Researcher: The target is an Hsp20/alpha crystallin family protein from the Terrabacteria group, possibly a single domain of it.

Target sequence: MLFLRKNNNDYDVFNGLSVFTTSRLQTDAKENKEGYVFNINVAGVNKDNVKISYHDQYLTVAIENNQTVEDKDYVVREIDTRSCKRSFYLPDVDETSIKASLNDGVLTLNMKKETKKENKYITIE

Starting minibinder: SYRKVILAEISFNSFQELVDFLKEQGLDFKNEEEIKDFLEYIKKYEKENGLGVDIEIDEDTGKASLIKYQIVEQ

Structure prediction before any mutation:
Amino acid sequence: MLFLRKNNNDYDVFNGLSVFTTSRLQTDAKENKEGYVFNINVAGVNKDNVKISYHDQYLTVAIENNQTVEDKDYVVREIDTRSCKRSFYLPDVDETSIKASLNDGVLTLNMKKETKKENKYITIE
Amino acid sequence: SYRKVILAEISFNSFQELVDFLKEQGLDFKNEEEIKDFLEYIKKYEKENGLGVDIEIDEDTGKASLIKYQIVEQ
Repeated sequence: MLFLRKNNNDYDVFNGLSVFTTSRLQTDAKENKEGYVFNINVAGVNKDNVKISYHDQYLTVAIENNQTVEDKDYVVREIDTRSCKRSFYLPDVDETSIKASLNDGVLTLNMKKETKKENKYITIE
Repeated sequence: SYRKVILAEISFNSFQELVDFLKEQGLDFKNEEEIKDFLEYIKKYEKENGLGVDIEIDEDTGKASLIKYQIVEQ
């Protein structure tokens, strides 16, 4: 325990490992009054292996890849298509508005915010 | 009550693949015990921020995952 803390700056090690768990599905996101635009790196991944869901206020993007790819003949192999997922807390998304497209290895998600719901007051008779 | 929300996950076909991945990133652990010690160490950071990293191993399939999680109150 102590030697791991002494070997690395505690903050740097935590950030380094946390970066590794989010080094896949690298994401840029923009927000405005009407909604969100997410651009997510899925380079080298077939569209059929990309899954998108919105549940319990979380947007989840996943790569589901069951194929084993042999390393034969590679001299460099850095594109990682391993199964992974990321979830984003988006409490105000209208799930029916979510639209996805994949171009040039970038998954684009356009999402609108829910419209404000009116309070319904109970009448006292 | 509190629940664990997985914010990110990378899946590996074996624990060795996970070890190799960490080595490629400059985290060269000699054995599973060193990885467990490391994970215990960083869990102290979780107590202050509600964020953590863990390794899950499926004993039935031999598959492993590296996860980032958040503890949220609900």

Modeller: Every structure and binding outcome here comes from prediction, and none from measurement.

Researcher: Take E9L. Glu9, on the binder's first strand, lies against the target's Lys85, forming a backbone hydrogen bond and a salt bridge with it. What does leucine do?

Modeller: Predicted binding is much weaker, and the binder has no reliable placement. Leucine can still make backbone hydrogen bonds but carries no charge, so losing the salt bridge is the likely cause.

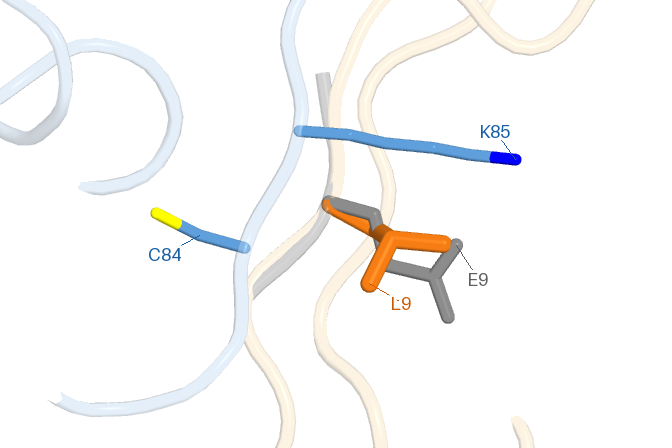
E9L laid onto the earlier design's pose near target Cys84 and Lys85, with the old side chain gray, the new one orange and target residues blue. In every panel, a dashed line is a polar contact in that particular model; a bond that most other predictions lack is treated as absent in the text.

Researcher: What about E9W, putting a large ring where the glutamate meets Lys85?

Modeller: Computed binding goes far down, with no trustworthy pose. Tryptophan could in principle lie along a lysine, but that apparently cannot replace the charge pairing.

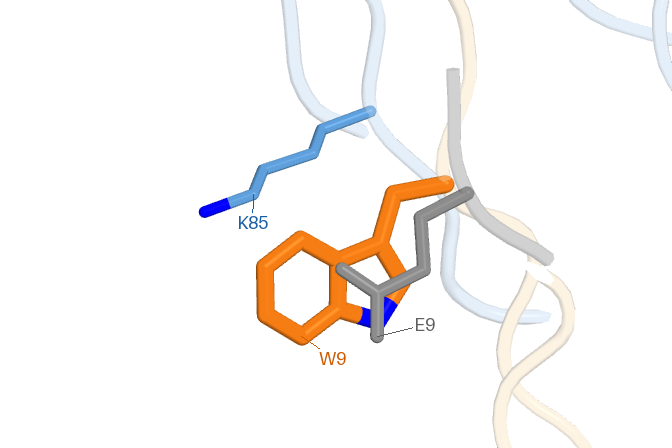
E9W beside target Lys85.

Researcher: L27I changes a binder loop residue that has no consistent contact with the target. How does it compare?

Modeller: It is about level by the score, so the starting design remains the baseline. Ile27 makes no lasting contact either. Elsewhere, binder Lys68 gains contact with target Leu17, while binder Arg3 loses its salt bridge to target Asp56. Exchanging such similar hydrophobic side chains seems to matter little here.

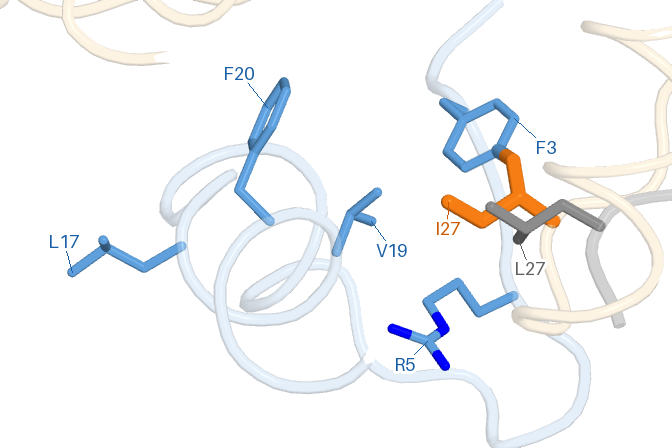
L27I with target Phe3, Arg5, Leu17, Val19 and Phe20.

Researcher: And A8L? Ala8, on the binder's first strand, only grazes target Lys85 and Arg86.

Modeller: The variant is far inferior by the score, and its position on the target is uncertain. Leucine may reach too far for the space beside the paired strands, though there is no dependable structure to confirm that.

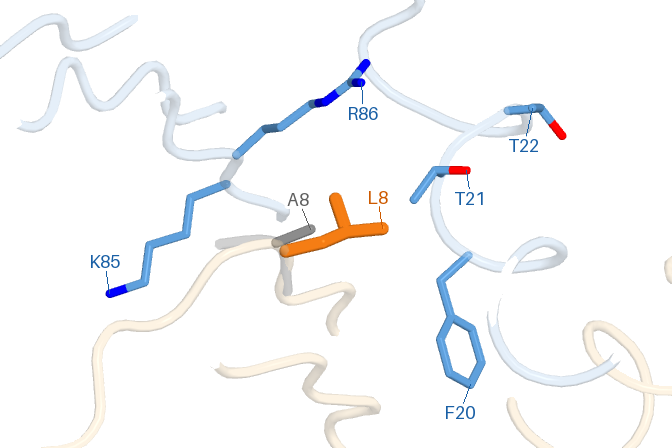
A8L with target Phe20, Thr21, Thr22, Lys85 and Arg86.

Researcher: E9Y replaces the salt bridge partner of target Lys85 with a ring bearing a hydroxyl. What happens?

Modeller: Predicted binding is far weaker, and no convincing complex emerges. A neutral hydroxyl is probably a poor substitute for a carboxylate next to lysine.

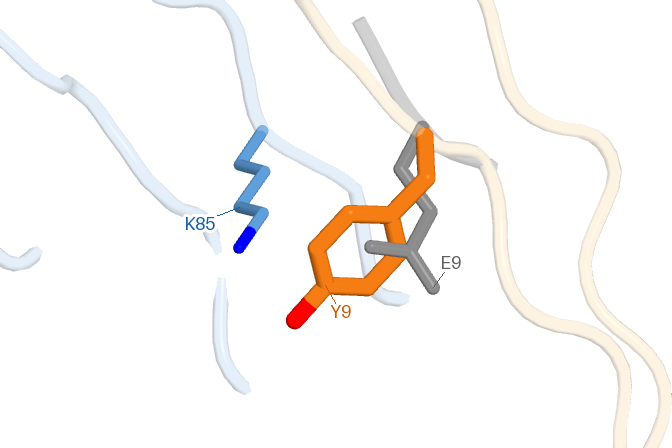
E9Y laid onto the earlier design's pose, beside target Lys85.

Researcher: Further along that strand, binder Ser11 rests against target Ser83 and shares a backbone hydrogen bond with it. What does S11Q give?

Modeller: Computed binding is essentially unchanged, and the substitution is not kept. The binder moves, yet Gln11 retains both interactions with Ser83. This position probably contributes mainly through its backbone, leaving room for a longer polar side chain.

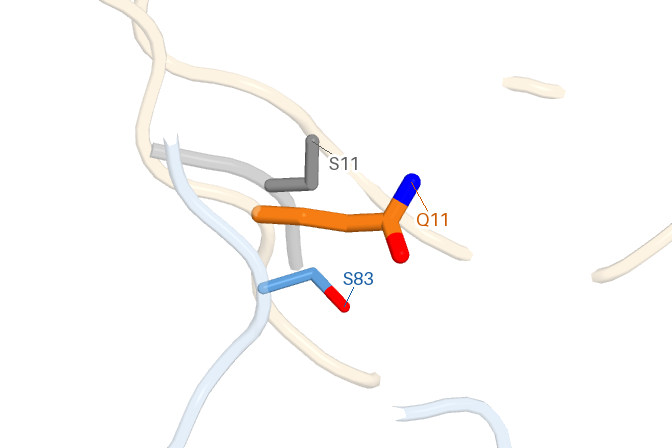
S11Q beside target Ser83.

Researcher: E9D keeps the negative charge that pairs with target Lys85, on a shorter side chain. How does it fare?

Modeller: Computed binding drops steeply, and the pose cannot be trusted. Charge alone is evidently insufficient. Glutamate's extra methylene probably lets it both lie along the lysine and reach its amino group.

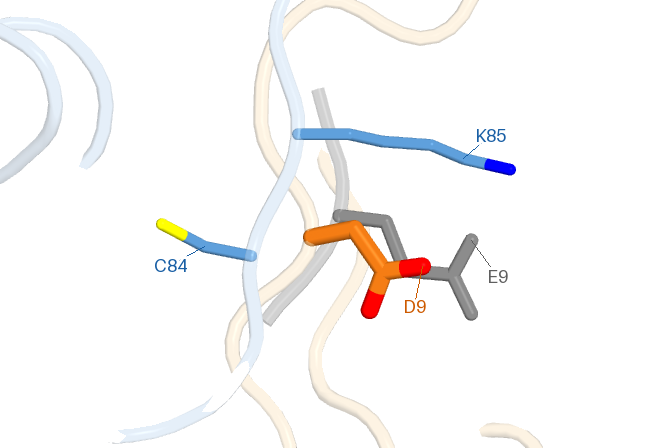
E9D with target Cys84 and Lys85.

Researcher: Gln25, in the binder's first helix, has no regular contact with the target. What about Q25Y?

Modeller: Predicted binding stays about the same, so the baseline stands. Tyr25 reaches target Val19 and Ser23, but binder Phe38 loses target Leu4. The gain and loss may simply cancel.

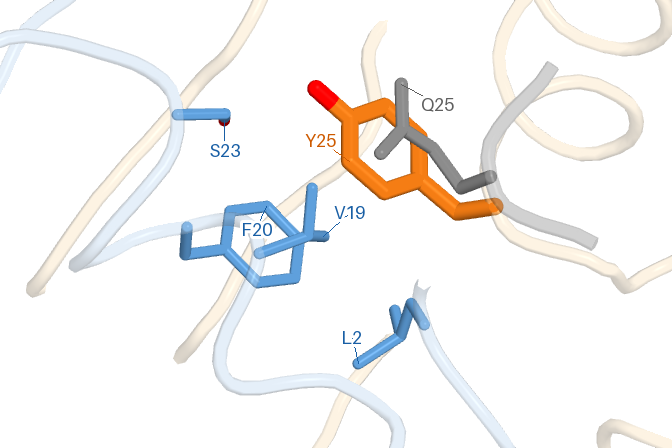
Q25Y with target Leu2, Val19, Phe20 and Ser23.

Researcher: E9K reverses the charge on the binder residue paired with target Lys85. What is the result?

Modeller: It is greatly inferior by the score, with no settled binding position. Two lysines would be expected to repel. Together with the other substitutions here, this suggests a need for both negative charge and glutamate's length.

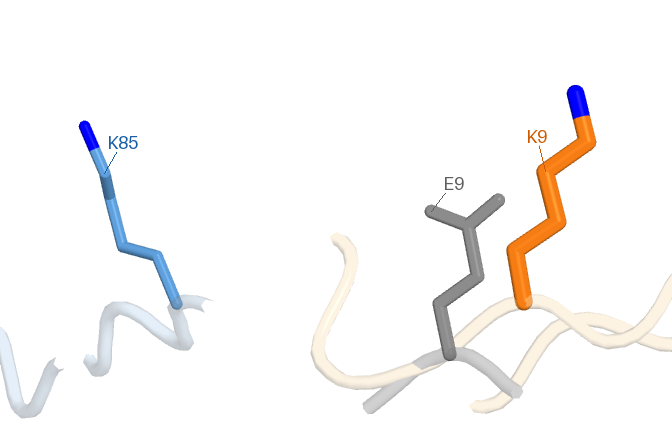
E9K beside target Lys85.

Researcher: Binder Phe12, also on the first strand, leans against target Arg82. What does F12Y do?

Modeller: Predicted binding is much weaker, and the complex becomes uncertain. The only addition is a hydroxyl, so the ring may occupy a snug space with no room at its tip. The contacts alone don't establish that.

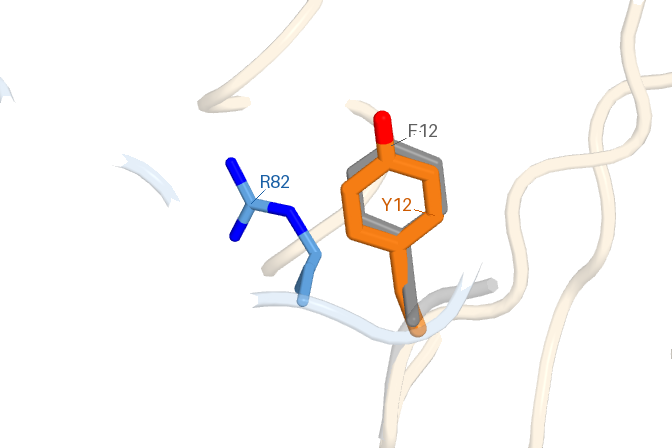
F12Y laid onto the earlier design's pose, beside target Arg82.

Researcher: Consider L66K. Leu66 sits on the binder's third strand, without any persistent target contact.

Modeller: Computed binding falls sharply, and no reliable pose remains. There is no lost target contact at that position to explain it. Leu66 may support the binder's hydrophobic core or lie near greasy target surface, and either setting would suit a charge poorly.

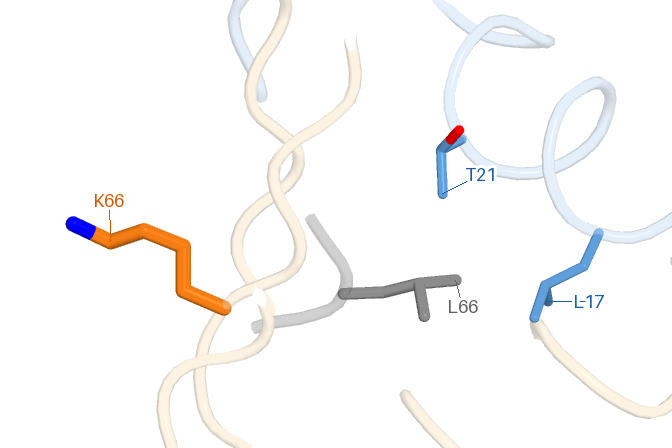
L66K laid onto the earlier design's pose, with target Leu17 and Thr21.

Researcher: Ile6, on the binder's first strand, just brushes target Lys85 and Ser87. What comes of I6D?

Modeller: Predicted binding is stronger, and this variant becomes the baseline. Asp6 itself only skims Ser87, but the binder repositions. Its Ala8 now meets target Thr21, Leu27 meets Val13 and Val53 meets Ser18, while Phe38 leaves target Leu4. An acid may suit a target strand carrying Lys85 and Arg86, but no salt bridge from Asp6 appears in this variant, so the benefit may be indirect.

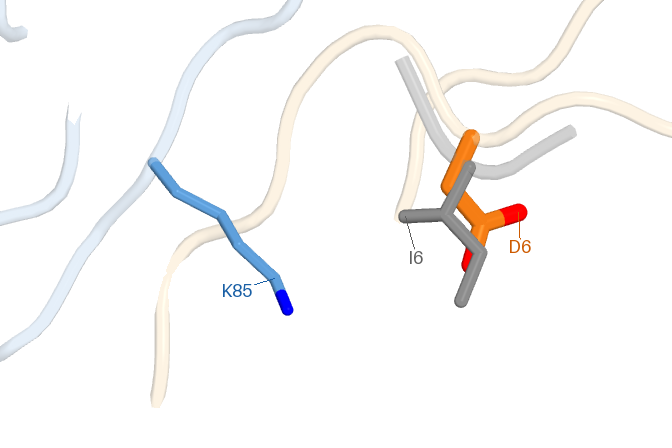
I6D beside target Lys85.

Researcher: With Asp6 in place, Val53 on the binder's second strand touches target Phe14, Leu17 and Ser18. How does V53L compare?

Modeller: Computed binding goes down. Leu53 contacts target Gly16, Leu17 and Phe20 instead. Binder Tyr45 loses target Phe14, and binder Lys68 loses a hydrogen bond to target Ser18. The longer side chain probably displaces this stretch of the target and spoils neighbouring contacts.

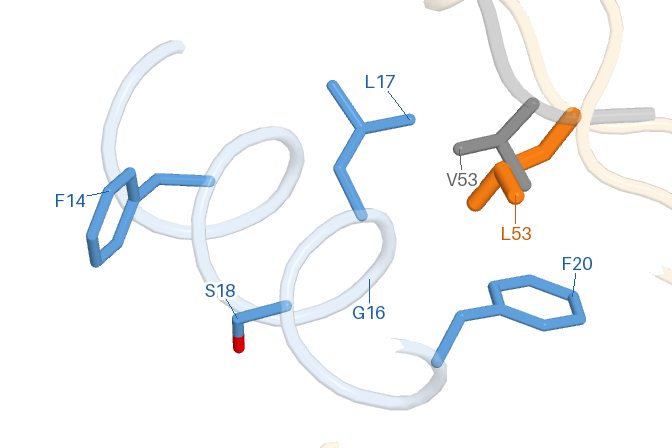
V53L with target Phe14, Gly16, Leu17, Ser18 and Phe20.

Researcher: L22V shortens a residue in the binder's first helix that has only marginal contact with target Leu17. What follows?

Modeller: The variant is far inferior by the score. Val22 makes no stable target contact, and the binder settles differently. Its Leu27 and Phe38 both lose target Val13, and Ile10 trades target Thr21 for Arg24. New contacts, including binder Ala8 with target Phe20, don't compensate. Valine is smaller and less suited to helices, so it may disturb the packing that supports the binding face.

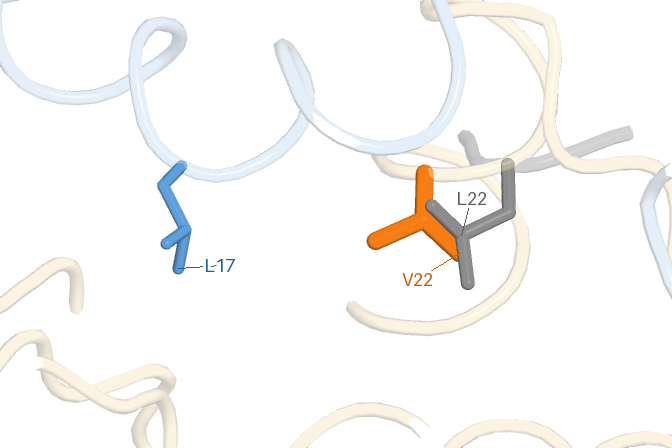
L22V beside target Leu17.

Researcher: Glu34, in the binder's second helix, makes no sustained contact with the target. What about E34L?

Modeller: Predicted binding is weaker. Leu34 does reach target Leu2, but the pose changes: binder Ala8 and Ile10 lose target Thr21, and binder Phe21 moves from target Phe20 to Val19. Binder Ala8 and Lys68 pick up Phe20. A hydrophobic contact near the target's chain end apparently does not repay that rearrangement.

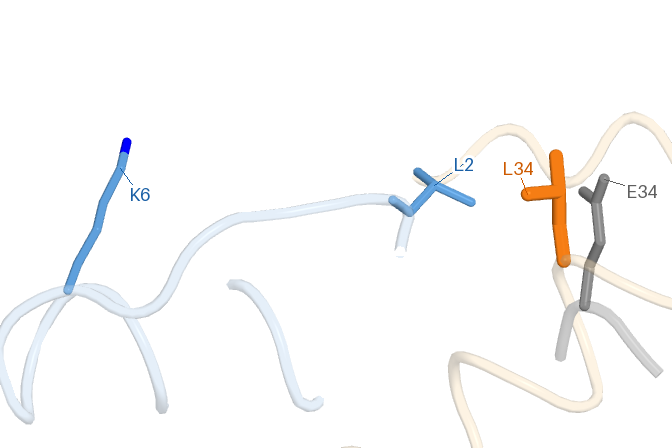
E34L with target Leu2 and Lys6.

Researcher: Tyr45, in the same helix, lies against target Asp10, Tyr11 and Phe14, and hydrogen bonds to the Tyr11 backbone. How does Y45N do?

Modeller: It is inferior by the score, so the baseline still carries I6D alone. Asn45 holds none of those contacts. The binder shifts, with its Ala8 leaving target Thr21 for Phe20 and Arg86. Asparagine probably lacks the reach and broad surface that tyrosine offers in this pose.

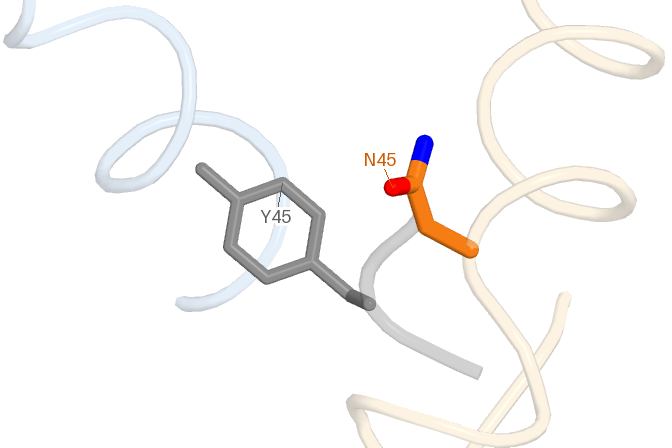
Y45N, with the old binder laid onto the new pose and no target residue close enough to be drawn.

Researcher: F12W enlarges the binder ring that rests against target Arg82. What is the prediction?

Modeller: Computed binding goes down a long way. Trp12 still touches Arg82, and binder Lys63 gains a hydrogen bond to target Asn66. However, binder Ala8 loses target Thr21, Tyr45 loses Phe14 and Val53 loses Leu17. As with tyrosine, a ring larger than phenylalanine seems to fit poorly.

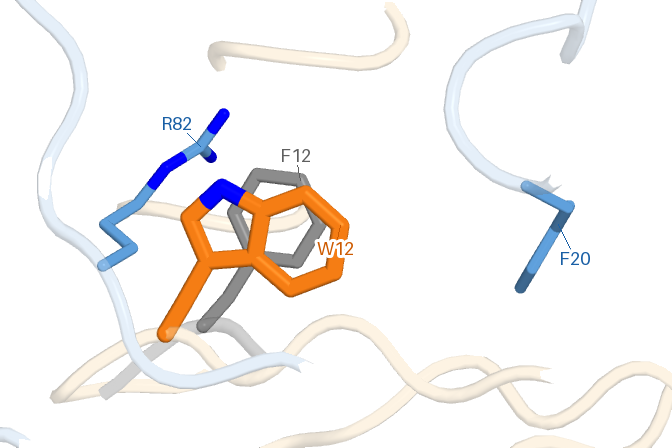
F12W with target Phe20 and Arg82.

Researcher: In the baseline, binder Ala8 sits against target Thr21. What does A8V do?

Modeller: Predicted binding is much stronger, and the substitution is carried forward. Val8 lies against target Arg86, and the binder adopts a new position. Its Arg3 meets target Tyr89, Lys4 forms a backbone hydrogen bond to Tyr58, and Val5 pairs backbone to backbone with Tyr89. Binder Val5 gives up target Tyr58, Ile10 loses Thr21 and Leu27 loses Val13.

Valine favors strands and is more compact than leucine, so it may fill the space without crowding and help the pairing extend. Leucine was tried without Asp6, though, so the comparison is imperfect.

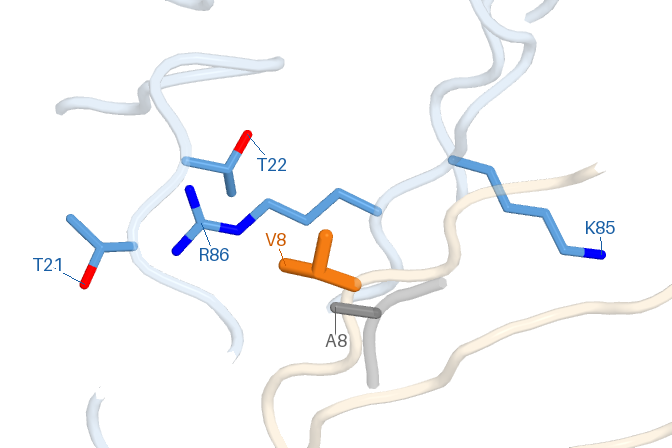
A8V with target Thr21, Thr22, Lys85 and Arg86.

Researcher: Which design is best overall?

Modeller: I6D+A8V, whose predicted binding is far stronger than the starting design's, with a confidently modelled interface.

Final sequence: SYRKVDLVEISFNSFQELVDFLKEQGLDFKNEEEIKDFLEYIKKYEKENGLGVDIEIDEDTGKASLIKYQIVEQ

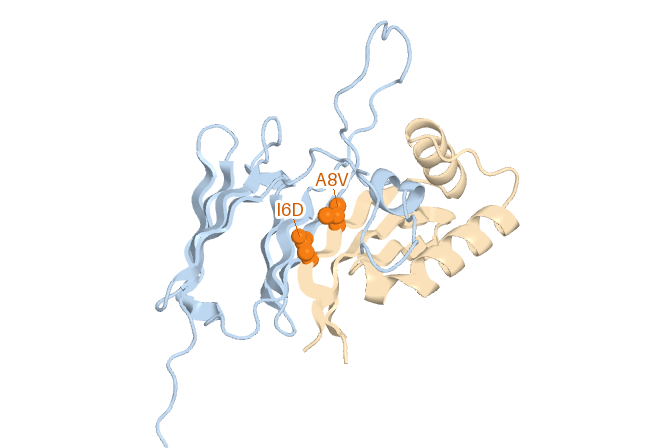
The whole final complex, with the target pale blue, the binder pale orange and side chains that differ from the start as orange spheres.

Researcher: So what does this target want from a binder?

Modeller: The predictions favor a strand running alongside the target's own, with binder Val5, Leu7, Glu9 and Ser11 pairing through their backbones with target Tyr89, Ser87, Lys85 and Ser83. Along it, they favor glutamate at position 9 for Lys85, compact valine at 8 against Arg86, and phenylalanine at 12 against Arg82. Aspartate suits position 6, and in the final complex it forms a salt bridge with Arg86. Position 11 accepts serine or glutamine.

They also favor a largely hydrophobic face for the target's segment from Gly16 to Phe20. Binder Ile10, Val53, Leu66 and Lys68 gather around target Phe20, while Leu27 meets Val19, Phe38 meets Gly16 and Leu51 meets Leu17.

The predictions argue against replacing Glu9, enlarging Phe12, putting leucine at 8 or 53, shrinking Leu22 or placing lysine at 66. Tyrosine is preferred to asparagine at 45, although that comparison comes from an earlier pose. Extra contacts with the target's N-terminal region, as from Tyr25 or Leu34, bring no predicted gain in themselves.